The binder covers a broad, mostly helical surface of dephospho-CoA kinase from Alphaproteobacteria, the enzyme that completes coenzyme A synthesis. Hydrophobic patches on this surface are interspersed with charged side chains and short loops. Nothing here is measured in a lab: the structures are predicted, and each effect is judged from a model's assessment of the interface.

Target sequence: MMIVGLTGGIATGKSTTAEMIRGAGIPVHDADAAVHQLMVPGGAAIAPITVMFGSDMVAEDGSVDRQKLGGVVFGNPEKRRALEAIIHPLVTAHRDRFLQEQRQKNTAMVVLDVPLLFETGGDANCDFVILCYADDQTQRSRGLARAGMTEDKWTAILASQMPMSEKRARADAVIETQHGMEPARQQLVAILEQLRAGPVENSRKRTGPNATGGAET

The starting design is a three-helix minibinder of 63 residues: SYLRERLEVLERHIVAIARKEARETAGKSGLPAAERYRKALKDALNFAVDQGVPLRLVIFAGQ

A model of the two together, with the target as the first chain:
């Protein structure tokens, strides 16, 4: 099974690209949706967050109050590590169940939609990485168009992410979204056709492993 | 980890935004300086949380 990473940066068109991939019949695991599912009423994160941070972190509807939780962990490295220790294993287990299910169905290709793929080193778990890209001016223009966004807030968010130039250098393919939706769709279709044709070489796979038979797959 | 460093960078920017806003509202709100700062900090942090930024950085931080 080929595991394709999909990533981007703020305002680079990743969610639209993920919907195009689903429309092509390819299973997509959305890391942000997985976190959301952990934090809705009955989600697996409710009990451990309540135990660690108190019941006031849970809103009246039974979901995690993300703004309150953000405020509690802000400037508090120990509380941030406690939250990480709760959520990271749950998100990993959610992703691993998805991968296991698709392997059992003999699915040829899956996509992991991960906002911080390179920042986490999660690209090491992918056979191929697609970057949703926009140039600096397009990214900034889209970002500043968001309600309540300011220059200072934009700078703060960008400083929290790996630069797009570094992501572009590490990705195996790039979808440039600054030219509009239809050119981006054509770039995606071309990438998917290449991958379905079974590329012989991939920049993430060095060739040695097929000679060893050491992979238990 | 890389993400823990990026989160500290984000926190420093959020503090700077809050301090700037607290100075800009001096004499307009009638609130004490500490309360103006706490409100500005809460507002800037809530904006970042609504963009998904702080929780993503914590959740996906490497071990």
């Amino acid at each position: 099974m080929m595991i394709v990473g999909l990533t981007g940066g703020i305002a680079t068109g990743k969610s639209t690209t993920a919907e195009m991939i689903r429309g092509a019949g390819i299973p997509v695991h959305d890391a942000d949706a997985a976190v959301h599912q952990l934090m809705v009423p009955g989600g697996a994160a409710i009990a451990p967050i309540t135990v660690m941070f108190g019941s006031d972190m849970v809103a009246e509807d039974g979901s995690v109050d993300r703004q309150k939780l953000g405020g509690v962990v802000f400037g508090n490295p120990e509380k941030r590590r406690a939250l990480e220790a709760i959520i990271h294993p749950l998100v990993t287990a959610h992703r691993d169940r998805f991968l296991q299910e698709q392997r059992q169905k003999n699915t040829a290709m899956v996509v992991l939609d991960v906002p911080l793929l390179f920042e986490t080193g999660g690209d090491a778990n992918c056979d191929f990485v697609i970057l949703c890209y926009a140039d600096d001016q397009t990214q900034r223009s889209r970002g500043l168009a968001r309600a309540g966004m300011t220059e200072d807030k934009w700078t703060a968010i960008l400083a929290s992410q790996m630069p797009m130039s570094e992501k572009r250098a590490r990705a195996d393919a790039v979808i440039e979204t600054q030219h509009g939706m239809e050119p981006a769709r054509q770039q995606l279709v071309a990438i998917l056709e290449q991958l379905r044709a079974g590329p012989v070489e991939n920049s993430r796979k060095r060739t040695g492993p097929n000679a060893t038979g050491g992979a238990e797959t | 980890s890389y993400l823990r460093e990026r989160l500290e960078v984000l926190e420093r920017h959020i503090v700077a935004i809050a301090r700037k806003e607290a100075r800009e509202t001096a004499g307009k709100s009638g609130l004490p300086a500490a309360e103006r700062y706490r409100k500005a900090l809460k507002d800037a942090l809530n904006f970042a949380v609504d963009q998904g930024v702080p929780l993503r950085l914590v959740i996906f931080a490497g071990q």

Each step applies its edits to the running best and is compared with it.

Step 1 makes L3H in helix 1 and R38E in helix 2, and the pair outperforms the starting design in silico. The binder's Leu3 rests against target Glu119, whereas His3 hydrogen-bonds to target Glu84. Position 38 makes no lasting contact as either Arg or Glu. Elsewhere, binder Arg56, Phe60 and Gln63 pick up target Leu116, Pro115 and Arg95, respectively. It is tempting to credit the histidine, but a charge reversal can act at a distance, and this step cannot separate the two. Both edits enter the running best.

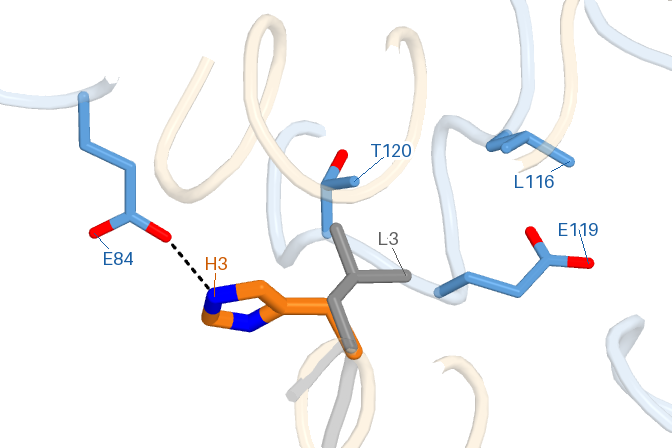
L3H near target Glu84, Leu116, Glu119 and Thr120, with the old side chain gray, the new one orange and the target's residues blue. Only one of the repeated predictions is pictured each time, with dashes for its possible hydrogen bonds; some don't hold up in repeat predictions, and the text doesn't count them.

Step 2 combines E11V in helix 1 with Q51R in helix 2, and it underperforms by a wide margin. In the running best, binder Glu11 lies against target Phe74, hydrogen-bonds to the Gly75 backbone and forms a salt bridge with Arg80. Binder Gln51 hydrogen-bonds to target Arg146 and touches Ile157. The variant cannot be placed reliably, so its contacts are unknown. Valine cannot supply glutamate's polar interactions, and arginine would bring a positive charge near Arg146, so either edit could be responsible.

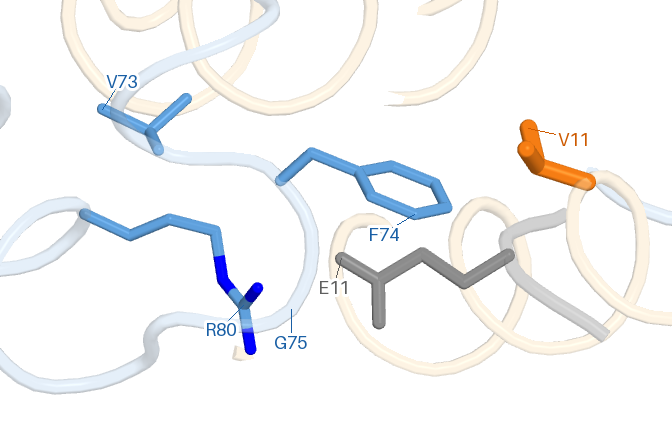
E11V, overlaid on the earlier design's pose, with target Val73, Phe74, Gly75 and Arg80.

In step 3, R56Y in helix 3 underperforms badly in silico. The binder's Arg56 forms a salt bridge with target Asp32 while lying along Pro115 and Leu116. Tyrosine keeps only Leu116, and binder Phe60 and His3 also lose contacts. This site probably needs what arginine combines: an aliphatic stem for the hydrophobic loop and a positive tip for the aspartate.

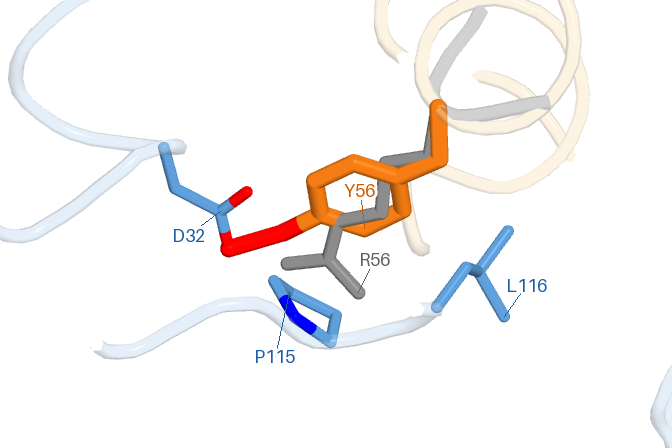
R56Y beside target Asp32, Pro115 and Leu116.

Step 4 brings F47W in helix 2 and V58T in helix 3, which together heavily underperform the running best. Binder Phe47 normally sits against target Gly148, Met149 and Lys153, and binder Val58 against Arg80, Leu83 and Glu84. The model finds no convincing arrangement for the variant. A bulkier ring might crowd the first site, or a hydroxyl might sit poorly by Leu83 at the second.

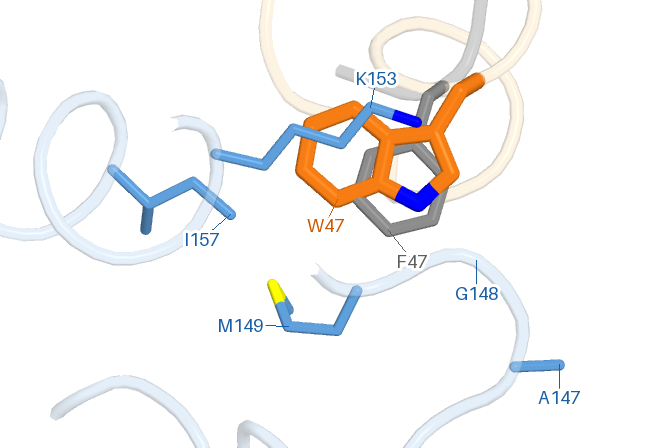
F47W with target Ala147, Gly148, Met149, Lys153 and Ile157.

Q51F on its own is step 5, and it underperforms by a long way. The phenylalanine touches target Ile10, Arg146, Met149 and Ile157, but gives up glutamine's hydrogen bond to Arg146. Binder Val53 also loses target Ile157, and binder Gln63 loses its hydrogen bonds to target Arg95 and Asn125. The added hydrophobic surface apparently does not make up for this. A neutral, polar partner for Arg146 seems preferred, which also fits the result with Q51R.

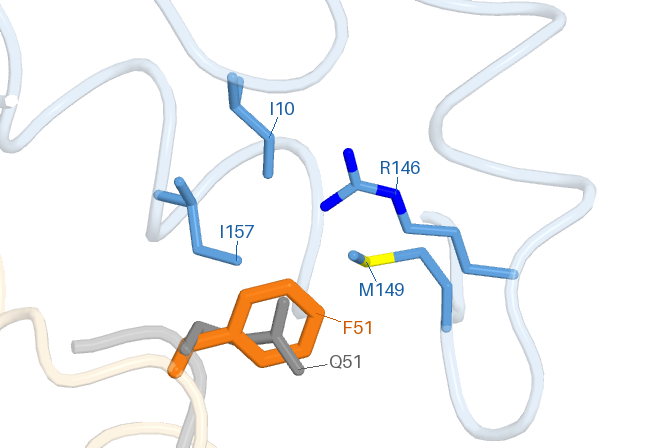
Q51F among target Ile10, Arg146, Met149 and Ile157.

Step 6 pairs K20E in helix 1 with D50E in helix 2, and the result strongly underperforms in silico. Binder Lys20 forms a salt bridge with target Asp152, and binder Asp50 hydrogen-bonds to target Gln67. With both replaced, the predicted complex is too uncertain to read. Putting an acid opposite Asp152 is the obvious suspect, although glutamate's extra methylene at position 50 could also spoil the hydrogen bond.

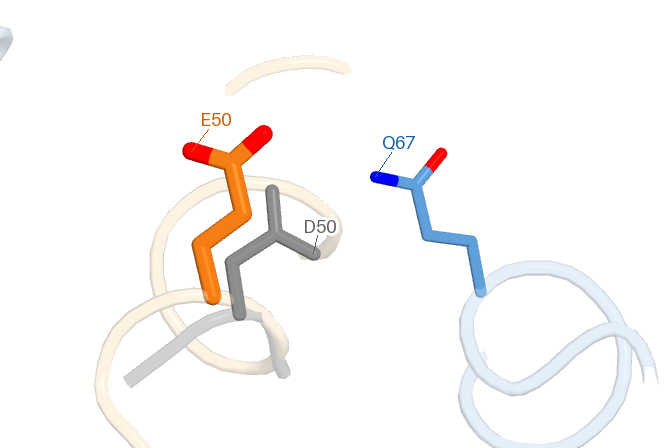
D50E near target Gln67, superimposed on the earlier design's pose.

With N46H and D50Q, both in helix 2, step 7 underperforms severely. The binder's Asn46 and Asp50 both engage target Gln67. His46 only grazes that residue and Gln50 finds no stable partner, while binder Val49 slips off target Arg66 and binder Arg56 off Leu116. Short polar side chains may suit the spacing around Gln67, though neither edit is tested alone.

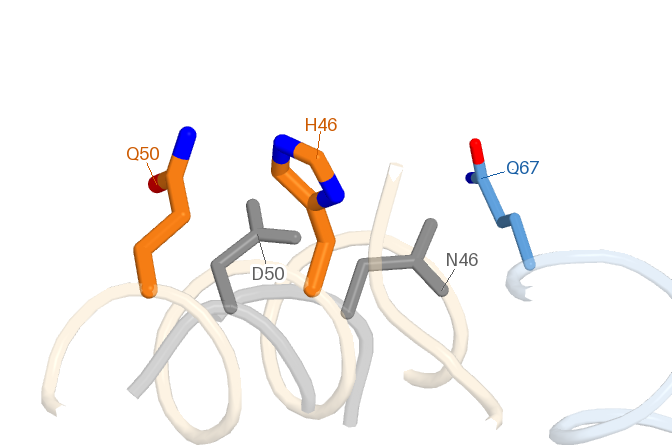
N46H and D50Q around target Gln67.

Step 8 puts V15W and I17N into helix 1, and this variant far underperforms the running best. Binder Val15 just brushes target Phe74, and binder Ile17 rests against target Asp152 and Lys153. No trustworthy binding mode emerges after the edits. Tryptophan may be too large for its place, while asparagine offers less hydrophobic surface than isoleucine and is a poorer helix former.

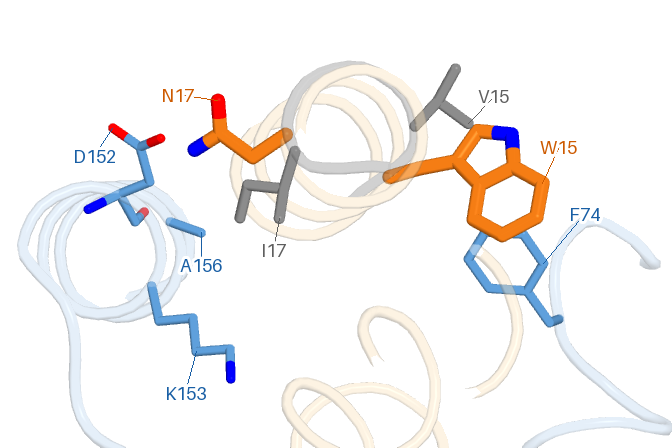
V15W and I17N, mapped onto the earlier design's pose, with target Phe74, Asp152, Lys153 and Ala156.

Step 9 introduces L41I in helix 2 and L55F in helix 3, and it underperforms greatly in silico. Binder Leu41 touches target Phe74, a contact that the differently branched isoleucine does not hold. Binder Phe55 keeps leucine's contact with target Arg66 and adds Met39 and Leu69. Other contacts shift too: binder Glu8 gains a salt bridge with target Arg80, while binder Asn46 leaves Gln67. Thinner coverage of Phe74 could explain the result, as could a larger ring nudging the binder out of position.

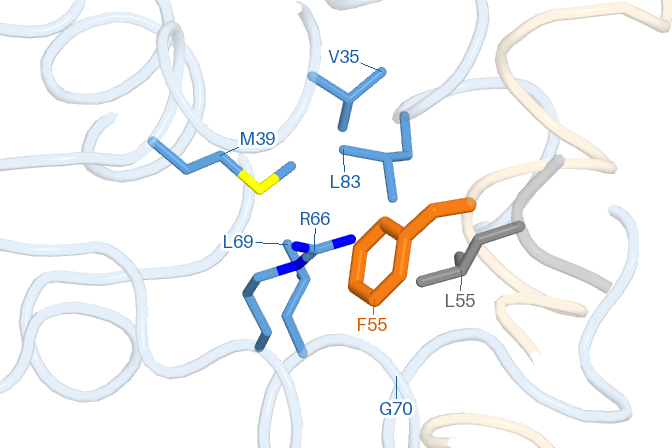
L55F with target Val35, Met39, Arg66, Leu69, Gly70 and Leu83.

F47W returns in step 10 alongside L57Q in helix 3, and the combination underperforms by a large margin. Binder Trp47 retains phenylalanine's partners and adds target Ile157. Binder Gln57 keeps leucine's contact with target Leu116 and gains hydrogen bonds to Ser160. Against that, binder Gln51 loses target Ile157, and binder His3 and Val58 lose Glu84. These contacts do not readily explain so large a drop. Trp47 is common to this step and step 4, which raises suspicion without isolating it.

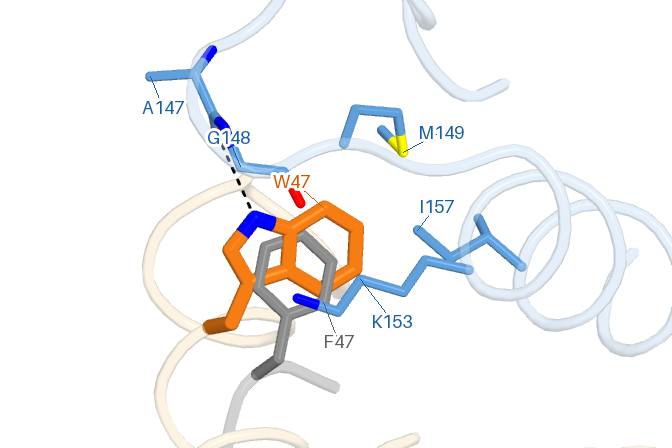
F47W in the variant that also carries L57Q, with target Ala147, Gly148, Met149, Lys153 and Ile157.

Step 11 is the single edit I14R in helix 1, which sharply underperforms. The binder's Ile14 lies against target Phe74, and with arginine there the model cannot settle on a complex. The likely reason is that a long, charged side chain is a poor replacement for a compact hydrophobic one beside this ring.

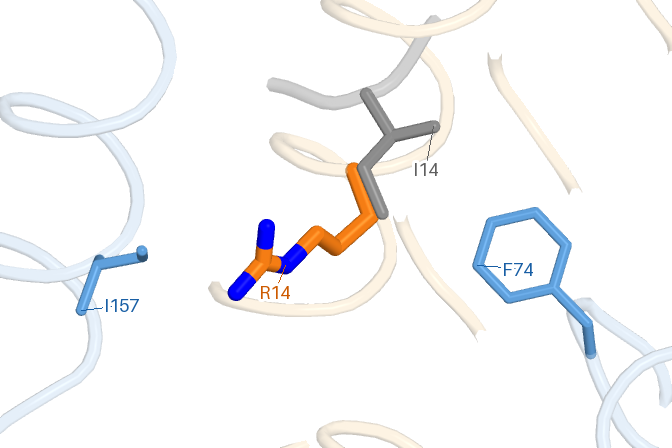
I14R, placed on the earlier design's pose, with target Phe74 and Ile157.

In step 12, I17V in helix 1 and V49M in helix 2 substantially underperform in silico. Shortening binder Ile17 to valine keeps target Asp152 but loses Lys153. Binder Met49 keeps valine's contacts with target Arg66 and Gln67 and extends to Gly70, while binder Gln63 loses its hydrogen bond to target Arg95. Together with step 8, this suggests that position 17 needs isoleucine's hydrophobic bulk, but both of those variants carry a second edit.

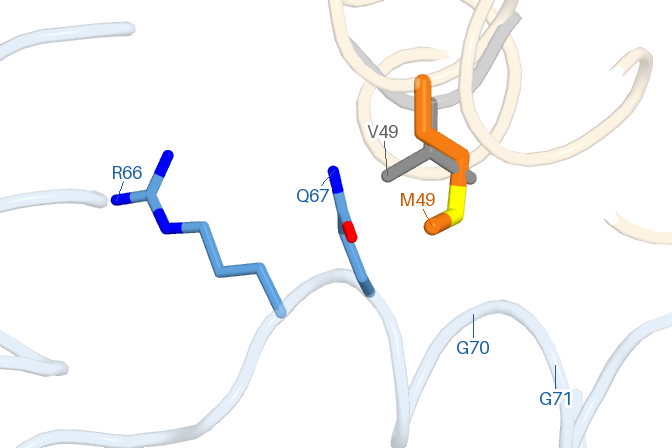
V49M beside target Arg66, Gln67, Gly70 and Gly71.

Step 13 makes L7K in helix 1, and it too underperforms heavily. Binder Leu7 lies along target Arg80, and the lysine variant yields no dependable placement. Lysine would plausibly repel Arg80 and compete for its salt-bridge partner, binder Glu11. After all the variants since step 1, the running best still carries just L3H and R38E.

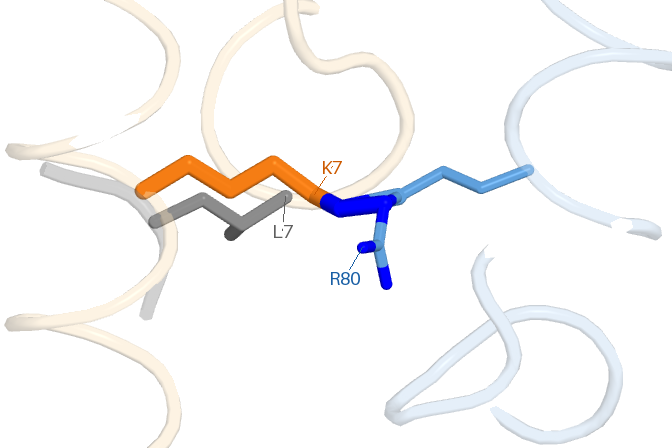
L7K next to target Arg80, drawn on the earlier design's pose.

Step 14 combines A48F in helix 2 with P54Y in helix 3, and the pair outperforms the running best in silico. Neither original residue holds a contact with the target. Binder Phe48 now reaches target Lys153, Ala156 and Ile157, and binder Tyr54 lies against target Gly70, Val73 and Phe74. Meanwhile, binder His3 trades target Glu84 for the backbone of Glu119 and Thr120, and binder Gln51 and Val58 lose Ile157 and Glu84, respectively. The rings probably fill unused space over hydrophobic surface, though their separate contributions are unknown. Both edits are kept.

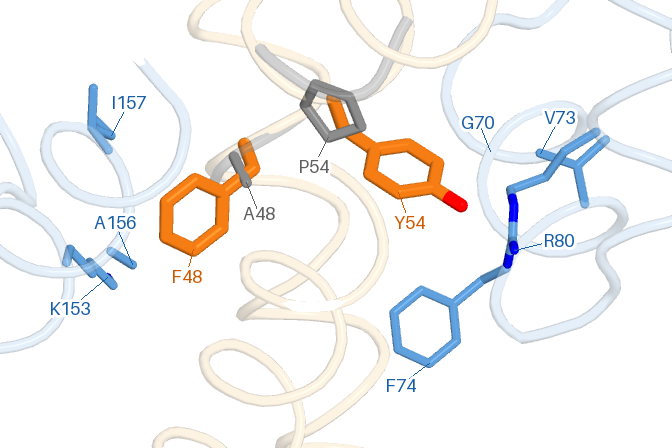
A48F and P54Y with target Gly70, Val73, Phe74, Arg80, Lys153, Ala156 and Ile157.

Step 15 is the reversion H3L, which outperforms the step 14 design and is kept. Binder His3 touches target Glu119 and Thr120 and hydrogen-bonds to their backbone. Leucine gives up those bonds and settles against target Leu116 and Glu119. Binder Ile59 gains target Val35, while binder Phe60 loses Val35 and Val91. In this background, hydrophobic contact with Leu116 appears to be worth more than histidine's hydrogen bonds. That casts doubt on histidine's role in step 1, but does not prove that R38E was responsible.

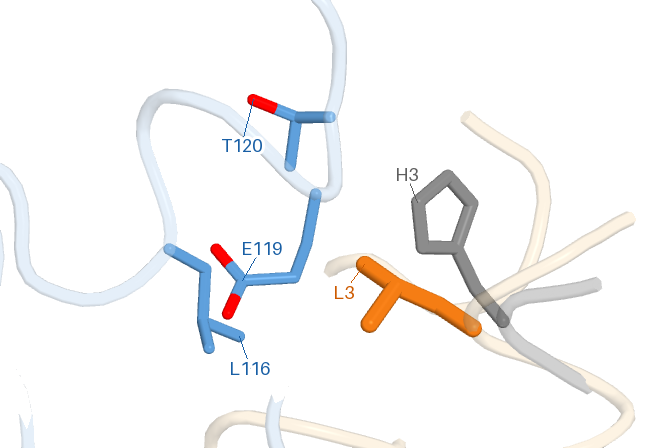
H3L with target Leu116, Glu119 and Thr120.

The overall best is the step 15 design, which differs from the start by R38E, A48F and P54Y. It far outperforms the start in silico and has a confidently predicted interface, although real binding is untested.

Its sequence is: SYLRERLEVLERHIVAIARKEARETAGKSGLPAAERYEKALKDALNFFVDQGVYLRLVIFAGQ

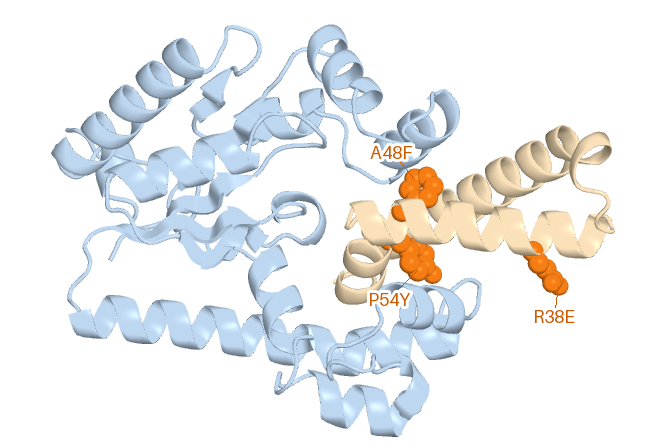
The whole final complex, with the target pale blue, the binder pale orange and the side chains that differ from the start as orange spheres.

For this target, the predictions favor hydrophobic coverage of two patches. Target Phe74 and its neighbors are met by binder Ile14, Val15, Leu41, Leu45 and Tyr54, and the target's Lys153, Ala156 and Ile157 patch by binder Ile17, Phe47 and Phe48. The aromatics at binder positions 48 and 54 are supported as a pair. Leucine is favored at position 3, beside target Leu116, and at position 7, along target Arg80.

Around that core, the predictions favor matched polar partners. Single edits support binder Arg56 opposite target Asp32 and binder Gln51 opposite target Arg146. Paired edits give weaker support for binder Glu11 at target Arg80, Lys20 at Asp152, and Asn46 and Asp50 at Gln67.

The clearest things to avoid, by these predictions, are positive charge at binder positions 7 and 14 and aromatic rings in place of Gln51 or Arg56. Added bulk looks most promising where the existing side chain does not yet reach the target, since every variant that enlarges an established contact residue underperforms in silico, apart from the L3H and R38E pair.